# Shaping a nanobody against CheY

The target is CheY from Pseudomonadota, a response regulator of bacterial chemotaxis.

Target sequence: MYRLMIVDDSMIIRNRISRTTEEQFSVVCMAKNGKEAIDLCKKYQPDIVTIDLTMPEMDGIETIPKLLEVHPSVQILVVSALNDEATGLEALELGASGFLTKPFTENGLLKALNEIVEFIEEED

Starting nanobody sequence: QLQLVESGGGLVQAGGSMRLSCAASGSTRFYSSGWHRQAPGKQRELVAAIIVGSTLYDDSVKGRFTISRDNTKNTVYLQMNSLKVEDTAVYYCARYLYGRGGKIYWGQGTQVTVSS

The predicted pose of the binder on its target:
């Protein structure tokens, strides 16, 4: 099972993502902010991170390059209410693998995660 | 090794349409894909991207250009409608490596020239 970290300041969203993904992914940790996400990413080395862009103190845009510093092969799926093309382009340029707008459907989330899995499985 | 081959460029009159294609060969790896363009004397700029969960467009091309993908042919397309002289540029296909610091593989580019 691929290892998933969930980063969102909303416990409701973290739990929804966890329930939606638990049959196909091992949810190894959850973080409520960017500082916690960086520490946990270094410790748990997840395959995939879902991350919200708007969190207290350190937002997701700021967090993306720091996650890649501590875990260069991590795949980052942004899940955010910010439905702004400029924000999506910025996340892509910083190294995000994808961008999924809130609200998301369960099928939409799983489809996005499975596309990332296809990339991981084709690597080497 | 991933190799990208663009095709479909050329000369077109303003108001016309053109479709660019970008086939990937060698590796069958799935990547996020995009199109960038570079006009003479200007910096290369993002035009459109198809990434996991989203399709993104620069404001200057919204409503006129459509990026799409055919996974069975490992090919990405850019449909360009209502072309303007300002769209004249070399168009580069890109594949973005997931989780590798934003590393980008580029095609060789194809010239699009829009005449009045």
């Amino acid at each position: 099972m691929y290892r998933l970290m969930i980063v969102d300041d909303s416990m409701i969203i973290r739990n929804r993502i966890s329930r939606t993904t638990e049959e196909q992914f091992s949810v190894v940790c959850m973080a409520k902010n960017g500082k916690e996400a960086i520490d946990l990413c270094k410790k748990y080395q997840p395959d995939i991170v879902t991350i919200d862009l708007t969190m207290p103190e350190m937002d997701g845009i700021e967090t993306i390059p720091k996650l890649l510093e501590v875990h260069p092969s991590v795949q980052i799926l942004v899940v955010s209410a910010l439905n702004d093309e400029a924000t999506g382009l910025e996340a892509l340029e910083l190294g995000a693998s994808g961008f999924l707008t809130k609200p998301f459907t369960e099928n939409g989330l799983l489809k996005a995660l499975n596309e990332i899995v296809e990339f991981i499985e084709e690597e080497d | 090794q991933l190799q990208l081959v663009e095709s479909g460029g050329g000369l077109v009159q303003a108001g016309g349409s053109m479709r660019l294609s970008c086939a990937a060969s060698g590796s069958t790896r799935f990547y996020s894909s995009g199109w960038h363009r570079q006009a003479p004397g200007k910096q290369r700029e993002l035009v459109a991207a198809i990434i996991v969960g989203s399709t993104l467009y620069d404001d200057s091309v919204k409503g006129r250009f459509t990026i799409s993908r055919d996974n069975t042919k490992n090919t990405v397309y850019l449909q360009m409608n209502s072309l303007k002289v300002e769209d004249t540029a070399v168009y580069y296909c890109a594949r973005y490596l997931y989780g590798r610091g934003g590393k980008i593989y580029w095609g060789q580019g194809t010239q699009v020239t829009v005449s009045s």

The site spans helices and a strand of CheY, with hydrophobic L89, L92, F99, I116 and F119 alongside acidic E85, E115, E118, E122 and E123. The nanobody meets it with all three CDR loops and some framework. Numbering is sequential along each chain and follows no antibody scheme.

Nothing here is measured in a lab: structures and outcomes alike are computed. Each round is compared with the baseline, the best design so far, and substitutions carry forward only where stated.

## Round 1: S54G/Y98P

Does the S54G/Y98P variant lose affinity for the target?

Prediction: No, affinity is about the same. Binder G54 gives up serine's contact with target F99. P98 still lies against target Q75, S97 and F119 and adds a backbone hydrogen bond to Q75, so neither original side chain seems essential.

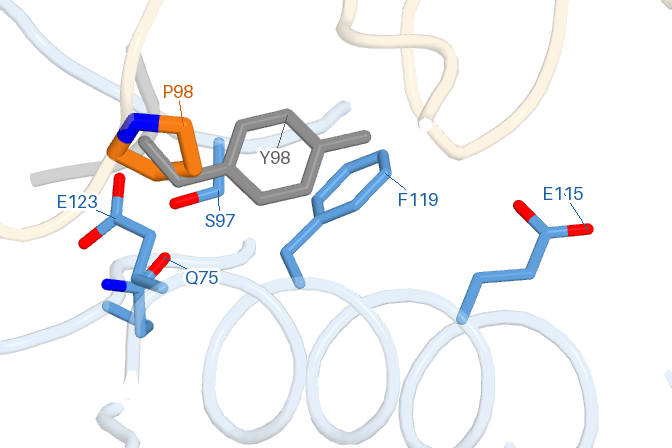
Y98P near target Q75, S97 and F119, with the old side chain gray, the new one orange and target residues blue. Each close-up shows one of several predicted models, with close polar atoms joined by dashes; the discussion ignores those that don't recur across predictions.

## Round 2: V52Y/Y98F

How does V52Y/Y98F change affinity for the target?

Prediction: It probably lowers it sharply, and no reliable pose emerges. Baseline V52 nestles against target S97, A112 and I116 while pairing its backbone with target F99. Tyrosine may be too large there, a likelier cause than the hydroxyl lost at binder position 98.

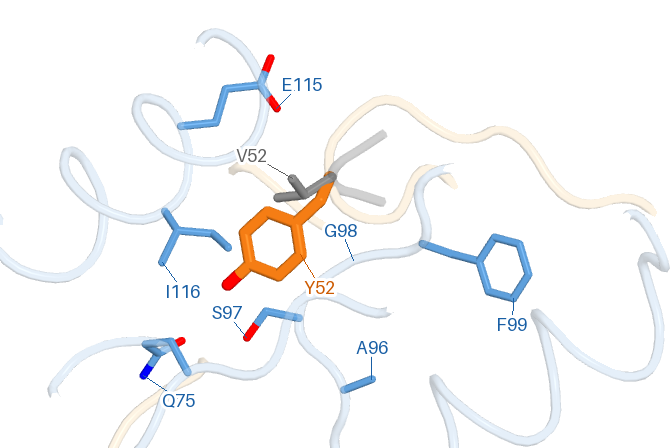
V52Y, laid onto the baseline pose, near target S97, F99 and I116.

## Round 3: S54G/Y98D

How is binding affected by S54G/Y98D?

Prediction: It isn't, really. Binder position 54 again loses target F99, and D98 trades tyrosine's packing for a negative charge close to target E123. Both look unfavorable, so the contacts do not explain this tolerance.

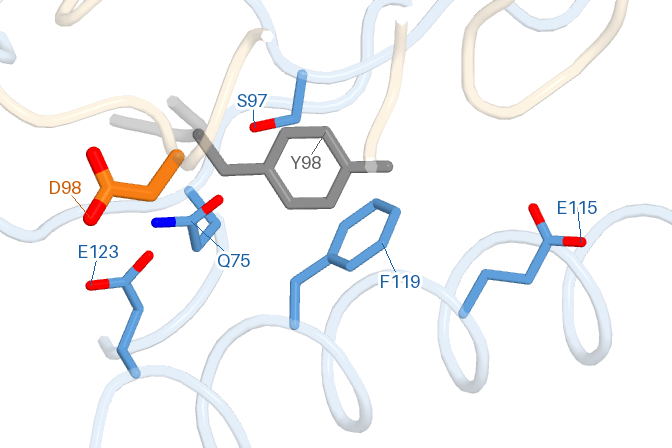
Y98D near target Q75, S97, F119 and E123.

## Round 4: L56F/G99L

Does binding get worse or better with L56F/G99L?

Prediction: Worse, most likely. Binder F56 keeps leucine's contacts with target E85, G88 and L89 and adds F99, but binder L99 finds no stable partner. The salt bridge from binder R100 to target E123 disappears, as does V52's packing against target S97. These losses may outweigh the gain.

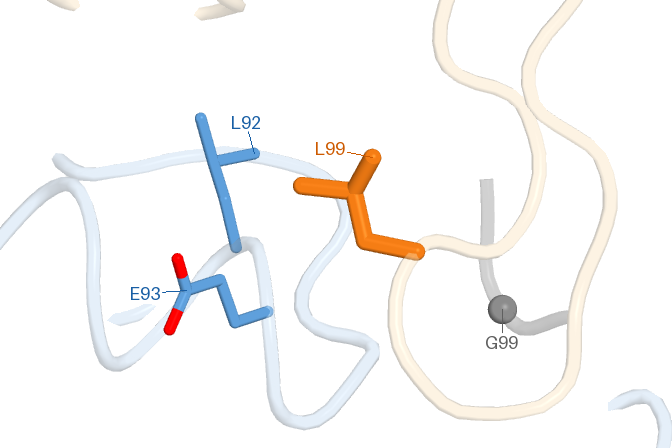
G99L near target L92 and E93, with the old binder laid onto the new pose.

## Round 5: I51N/R100V

Is binding increased, decreased or unchanged by I51N/R100V?

Prediction: Greatly decreased, with no convincing complex. Baseline I51 rests on target L92, G98 and F99, a nonpolar patch that probably suits asparagine poorly. Valine also cannot replace R100's salt bridge to target E123. Either change could be responsible.

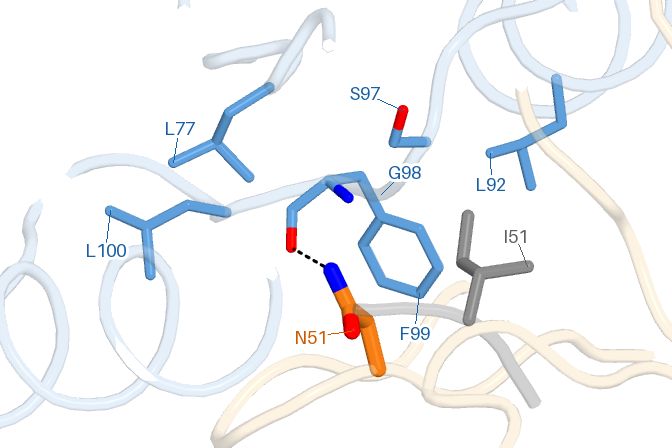
I51N near target L92, G98 and F99.

## Round 6: Y31R/S32I

Does Y31R/S32I bind less or more avidly than the baseline?

Prediction: More avidly, and both substitutions carry forward. Binder R31 retains tyrosine's contact with target F119 and adds salt bridges to E118 and E122. Where serine only grazes target S97, I32 packs against it and L92. Charge pairing and hydrophobic contact plausibly both help.

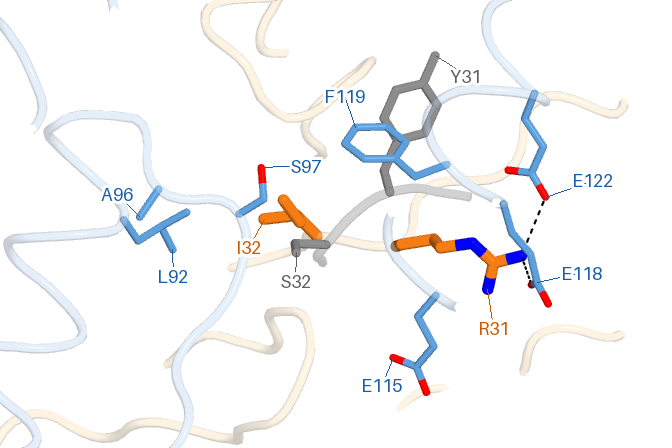
Y31R/S32I near target L92, S97, E118, F119 and E122.

## Round 7: L56K/G99E

Does the L56K/G99E variant lose affinity?

Prediction: Yes, a great deal, and its placement is uncertain. Baseline L56 lies on target E85, G88 and L89, while binder G99 skims target Q75, S97 and F119. Glutamate may restrict the loop or be repelled by this acidic target, but the round does not separate the two changes.

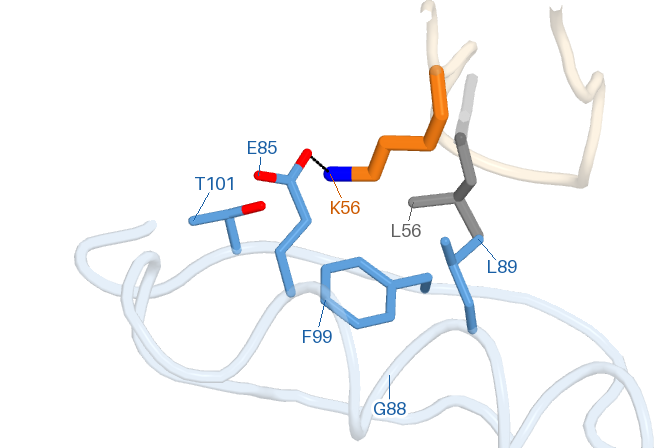
L56K near target E85, G88, L89 and F99.

## Round 8: L56H/Y98L

How does L56H/Y98L change affinity?

Prediction: It probably lowers it steeply, leaving no dependable pose. Baseline Y98 contacts target Q75, F119 and E123. Since that position tolerates proline and aspartate in earlier rounds, histidine may be a poor replacement for leucine against target G88 and L89, though this remains unproven.

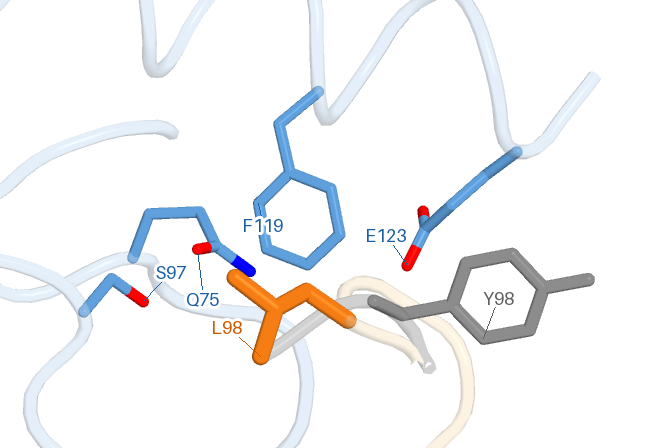
Y98L, laid onto the baseline pose, near target Q75, F119 and E123.

## Round 9: R31H/L56K

How is binding affected by R31H/L56K?

Prediction: Very positively, and both substitutions join the baseline. Binder H31 exchanges arginine's salt bridges for a hydrogen bond to target E115 and packs against E118 and F119. Binder R29 and R69 now form salt bridges with target E118 and E115, respectively, perhaps compensating.

Binder K56 keeps leucine's contacts and reaches target F99. Lysine offers a long nonpolar stem and a charge suited to acidic surroundings. Neither change earns sole credit, but L56K alone seems unlikely to explain round 7.

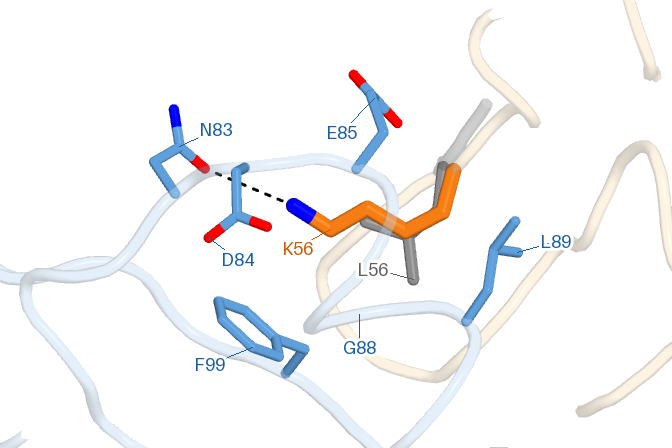
L56K near target N83, E85, G88, L89 and F99.

## Round 10: R29Y/G53L

Does binding get worse or better with R29Y/G53L?

Prediction: Much worse, most likely, with no trustworthy pose. Tyrosine cannot keep binder R29's salt bridge to target E118. Binder G53 only brushes target F99, and a side chain there may crowd the target or strain CDR2.

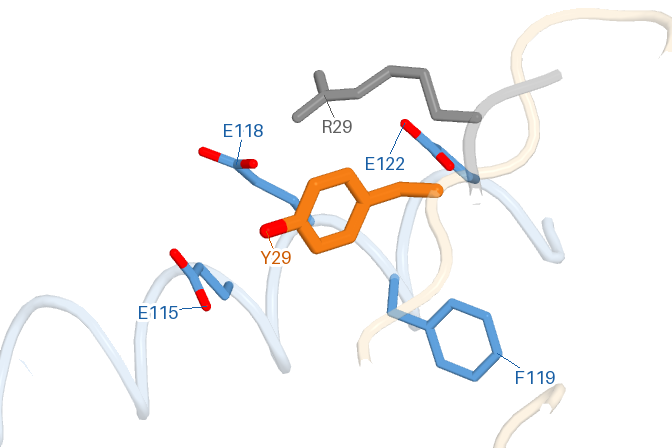
R29Y near target E115, E118, F119 and E122.

## Round 11: I32A/S54G

Is binding increased, decreased or unchanged by I32A/S54G?

Prediction: Strongly decreased. Binder A32 touches target L92 in place of S97 and F119, G54 loses target F99, and H31 lets go of target E115 and E118. S54G appears in two neutral variants, so shrinking I32 is the likelier cause, although the baseline has since changed.

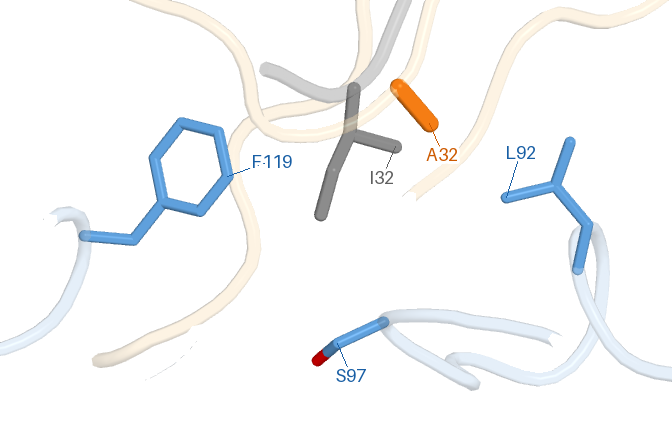
I32A near target L92, S97 and F119.

## Round 12: V52I/Y98Q

Does V52I/Y98Q bind less or more avidly than the baseline?

Prediction: More avidly, and both substitutions are kept. Binder I52 preserves the backbone pairing with target S97 and F99 and brings an extra carbon to A112, E115 and I116. Q98 keeps tyrosine's current hydrogen bonds to target Q75 and L92 and adds one to the backbone of target A96. A fuller hydrophobic fit and glutamine's amide may both contribute.

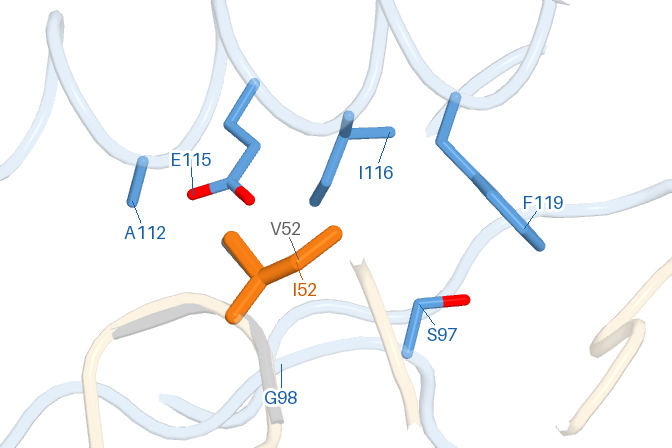
V52I near target S97, A112, E115 and I116.

## Round 13: I52K/G99M

Does the I52K/G99M variant lose affinity?

Prediction: Yes, heavily, and no clear binding mode remains. Lysine would put a charge where binder I52 meets nonpolar target A112 and I116, which is probably costly. Methionine also adds bulk where binder G99 lightly touches target L68 and P72 through Q75.

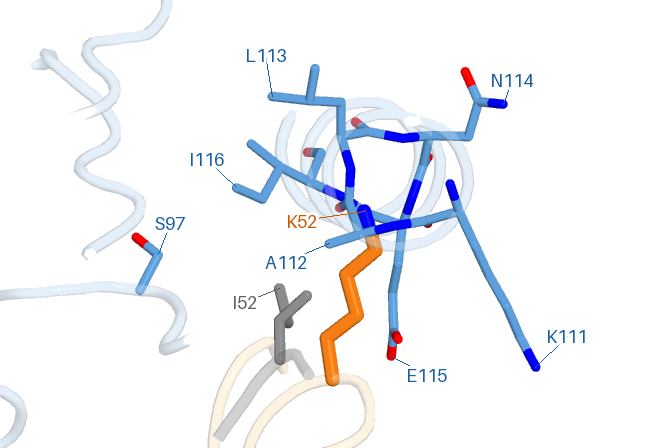
I52K, laid onto the baseline pose, near target A112, E115 and I116.

## Round 14: S27D/Y96R

How does S27D/Y96R change affinity?

Prediction: It probably lowers it greatly. Binder R96 replaces tyrosine's packing on target L92 with hydrogen bonds to the target backbone at L92 and A96. Binder D27 has no lasting contact, whereas serine grazes target E122. The pose shifts, and binder R29 and H31 lose their hydrogen bonds to target E122 and E115, which the new bonds apparently cannot offset.

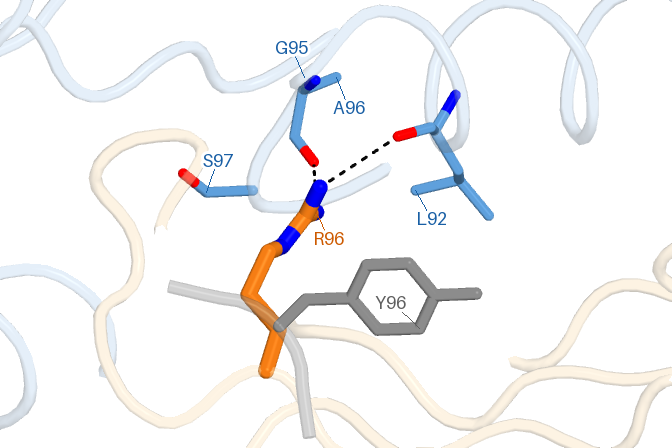
Y96R near target L92, G95, A96 and S97.

## Round 15: S27P/A49V

How is binding affected by S27P/A49V?

Prediction: Very negatively. Baseline S27 and A49 hardly reach the target, and neither replacement holds a contact. Yet the nanobody shifts, with H31 leaving target E115 for Q75 and S97. An indirect effect on loop shape is plausible.

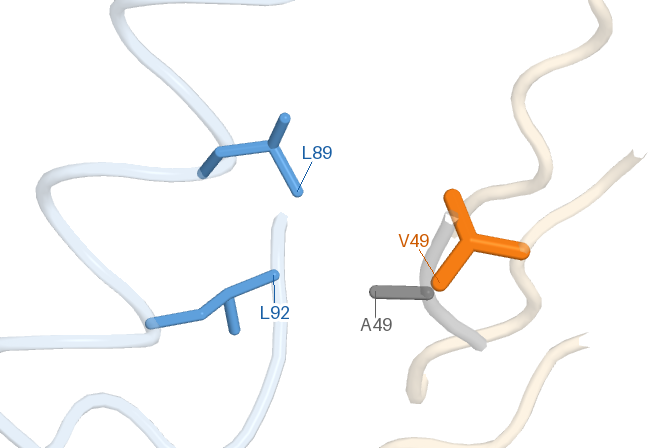
A49V near target L89 and L92.

## Round 16: I52K/R95Y

Does binding get worse or better with I52K/R95Y?

Prediction: Far worse, most likely, with no well-defined complex. Tyrosine cannot form binder R95's salt bridge to target E122. A second large loss with I52K also strengthens the inference that the patch at target A112 and I116 disfavors lysine.

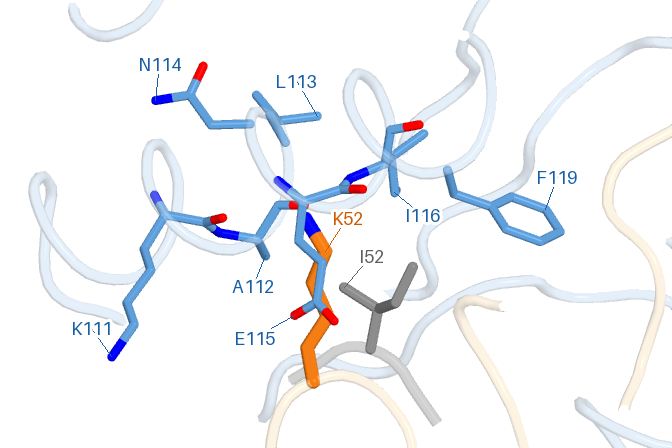
I52K, laid onto the baseline pose, near target A112, I116 and F119.

## Round 17: I51R/Y57V

Is binding increased, decreased or unchanged by I51R/Y57V?

Prediction: Sharply decreased, and the nanobody cannot be placed reliably. Binder Y57 bonds to target E85 through its backbone, which valine could also do. Arginine on the hydrophobic patch of target L92 and F99 is the stronger suspect, echoing round 5.

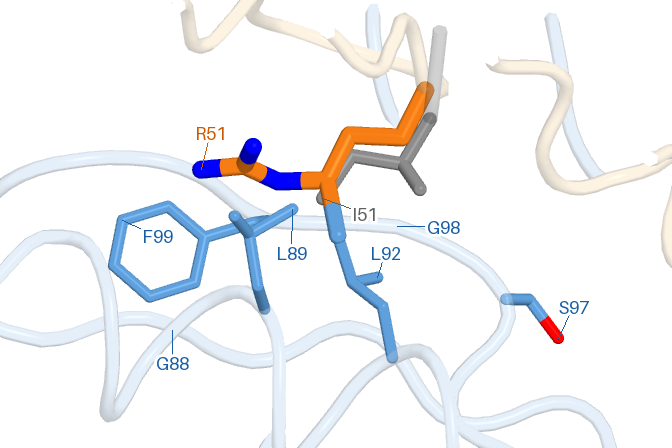
I51R near target L89, L92, G98 and F99.

## Round 18: S27T/G53E

Does S27T/G53E bind less or more avidly than the baseline?

Prediction: Far less avidly, with no settled pose. S27T is a mild change at the rim, near target E122. As in round 10, replacing binder G53 beside target F99 may remove space or flexibility that CDR2 needs.

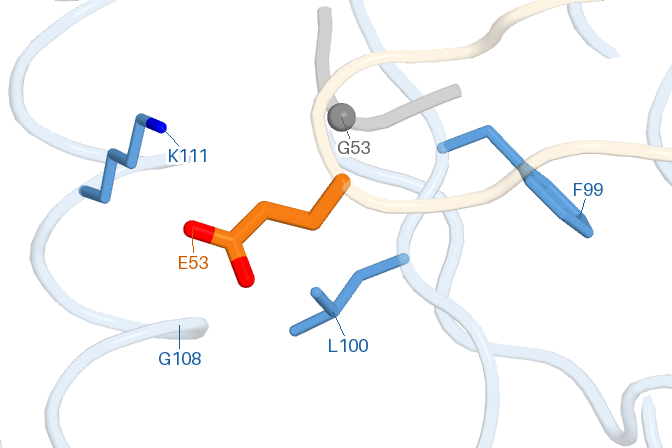
G53E near target F99, L100, G108 and K111.

## Round 19: D58I/G99M

Does the D58I/G99M variant lose affinity?

Prediction: Yes, affinity drops. Binder position 58 only skims target L89 before and after, and M99 gains no stable contact. Neighboring Q98 loses its hydrogen bonds to target Q75 and L92, suggesting that glycine helps position this part of CDR3.

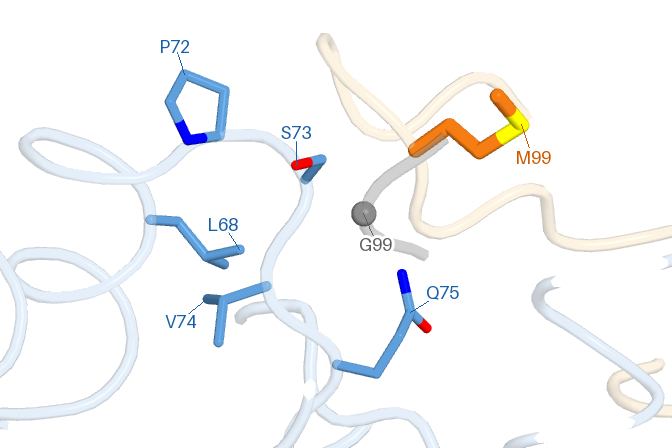
G99M near target L68, P72, S73, V74 and Q75.

## The resulting design

The best design comes from round 12 and carries Y31H/S32I/V52I/L56K/Y98Q relative to the start. It is predicted to bind far better than the starting nanobody, with a confidently modelled interface.

Final sequence: QLQLVESGGGLVQAGGSMRLSCAASGSTRFHISGWHRQAPGKQRELVAAIIIGSTKYDDSVKGRFTISRDNTKNTVYLQMNSLKVEDTAVYYCARYLQGRGGKIYWGQGTQVTVSS

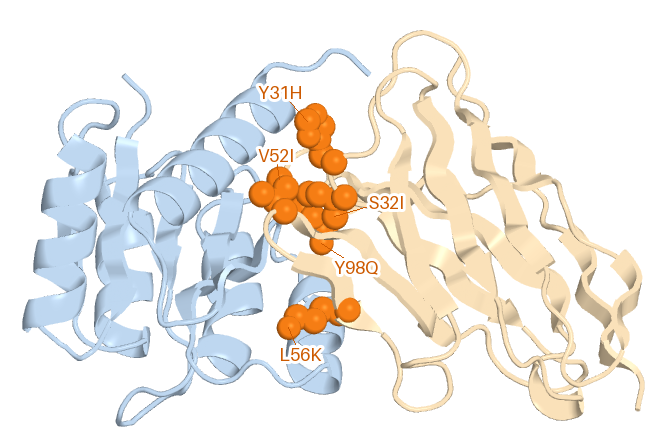
The whole final complex, with the target pale blue, the binder pale orange and side chains that differ from the start as orange spheres.

## What CheY wants from a binder

Because the substitutions come in pairs, preferences at single positions are inferences.

At the center, the predictions favor branched hydrophobic side chains. Binder I51 covers target L92 and F99, and I32 meets target S97 and F119. Binder I52 fits against target A112 and I116 while its backbone pairs with the target strand.

Around this core, they favor polar and positive groups. Binder H31 hydrogen-bonds to target E115, and Q98 to the target backbone at L92 and A96, although position 98 tolerates other residues. Binder K56 combines packing with a hydrogen bond to the backbone of target N83. Binder K62, R69, R95 and R100 pair with target E85, E115, E122 and D124, respectively.

The predictions disfavor variants with polar or charged residues at binder position 51, lysine or tyrosine at 52, or alanine at 32. They also favor leaving the binder's Y96, R29, R95 and R100 in place. Sparse contact does not make a position safe to change: every variant that replaces binder S27, G53 or G99 is predicted to bind less well.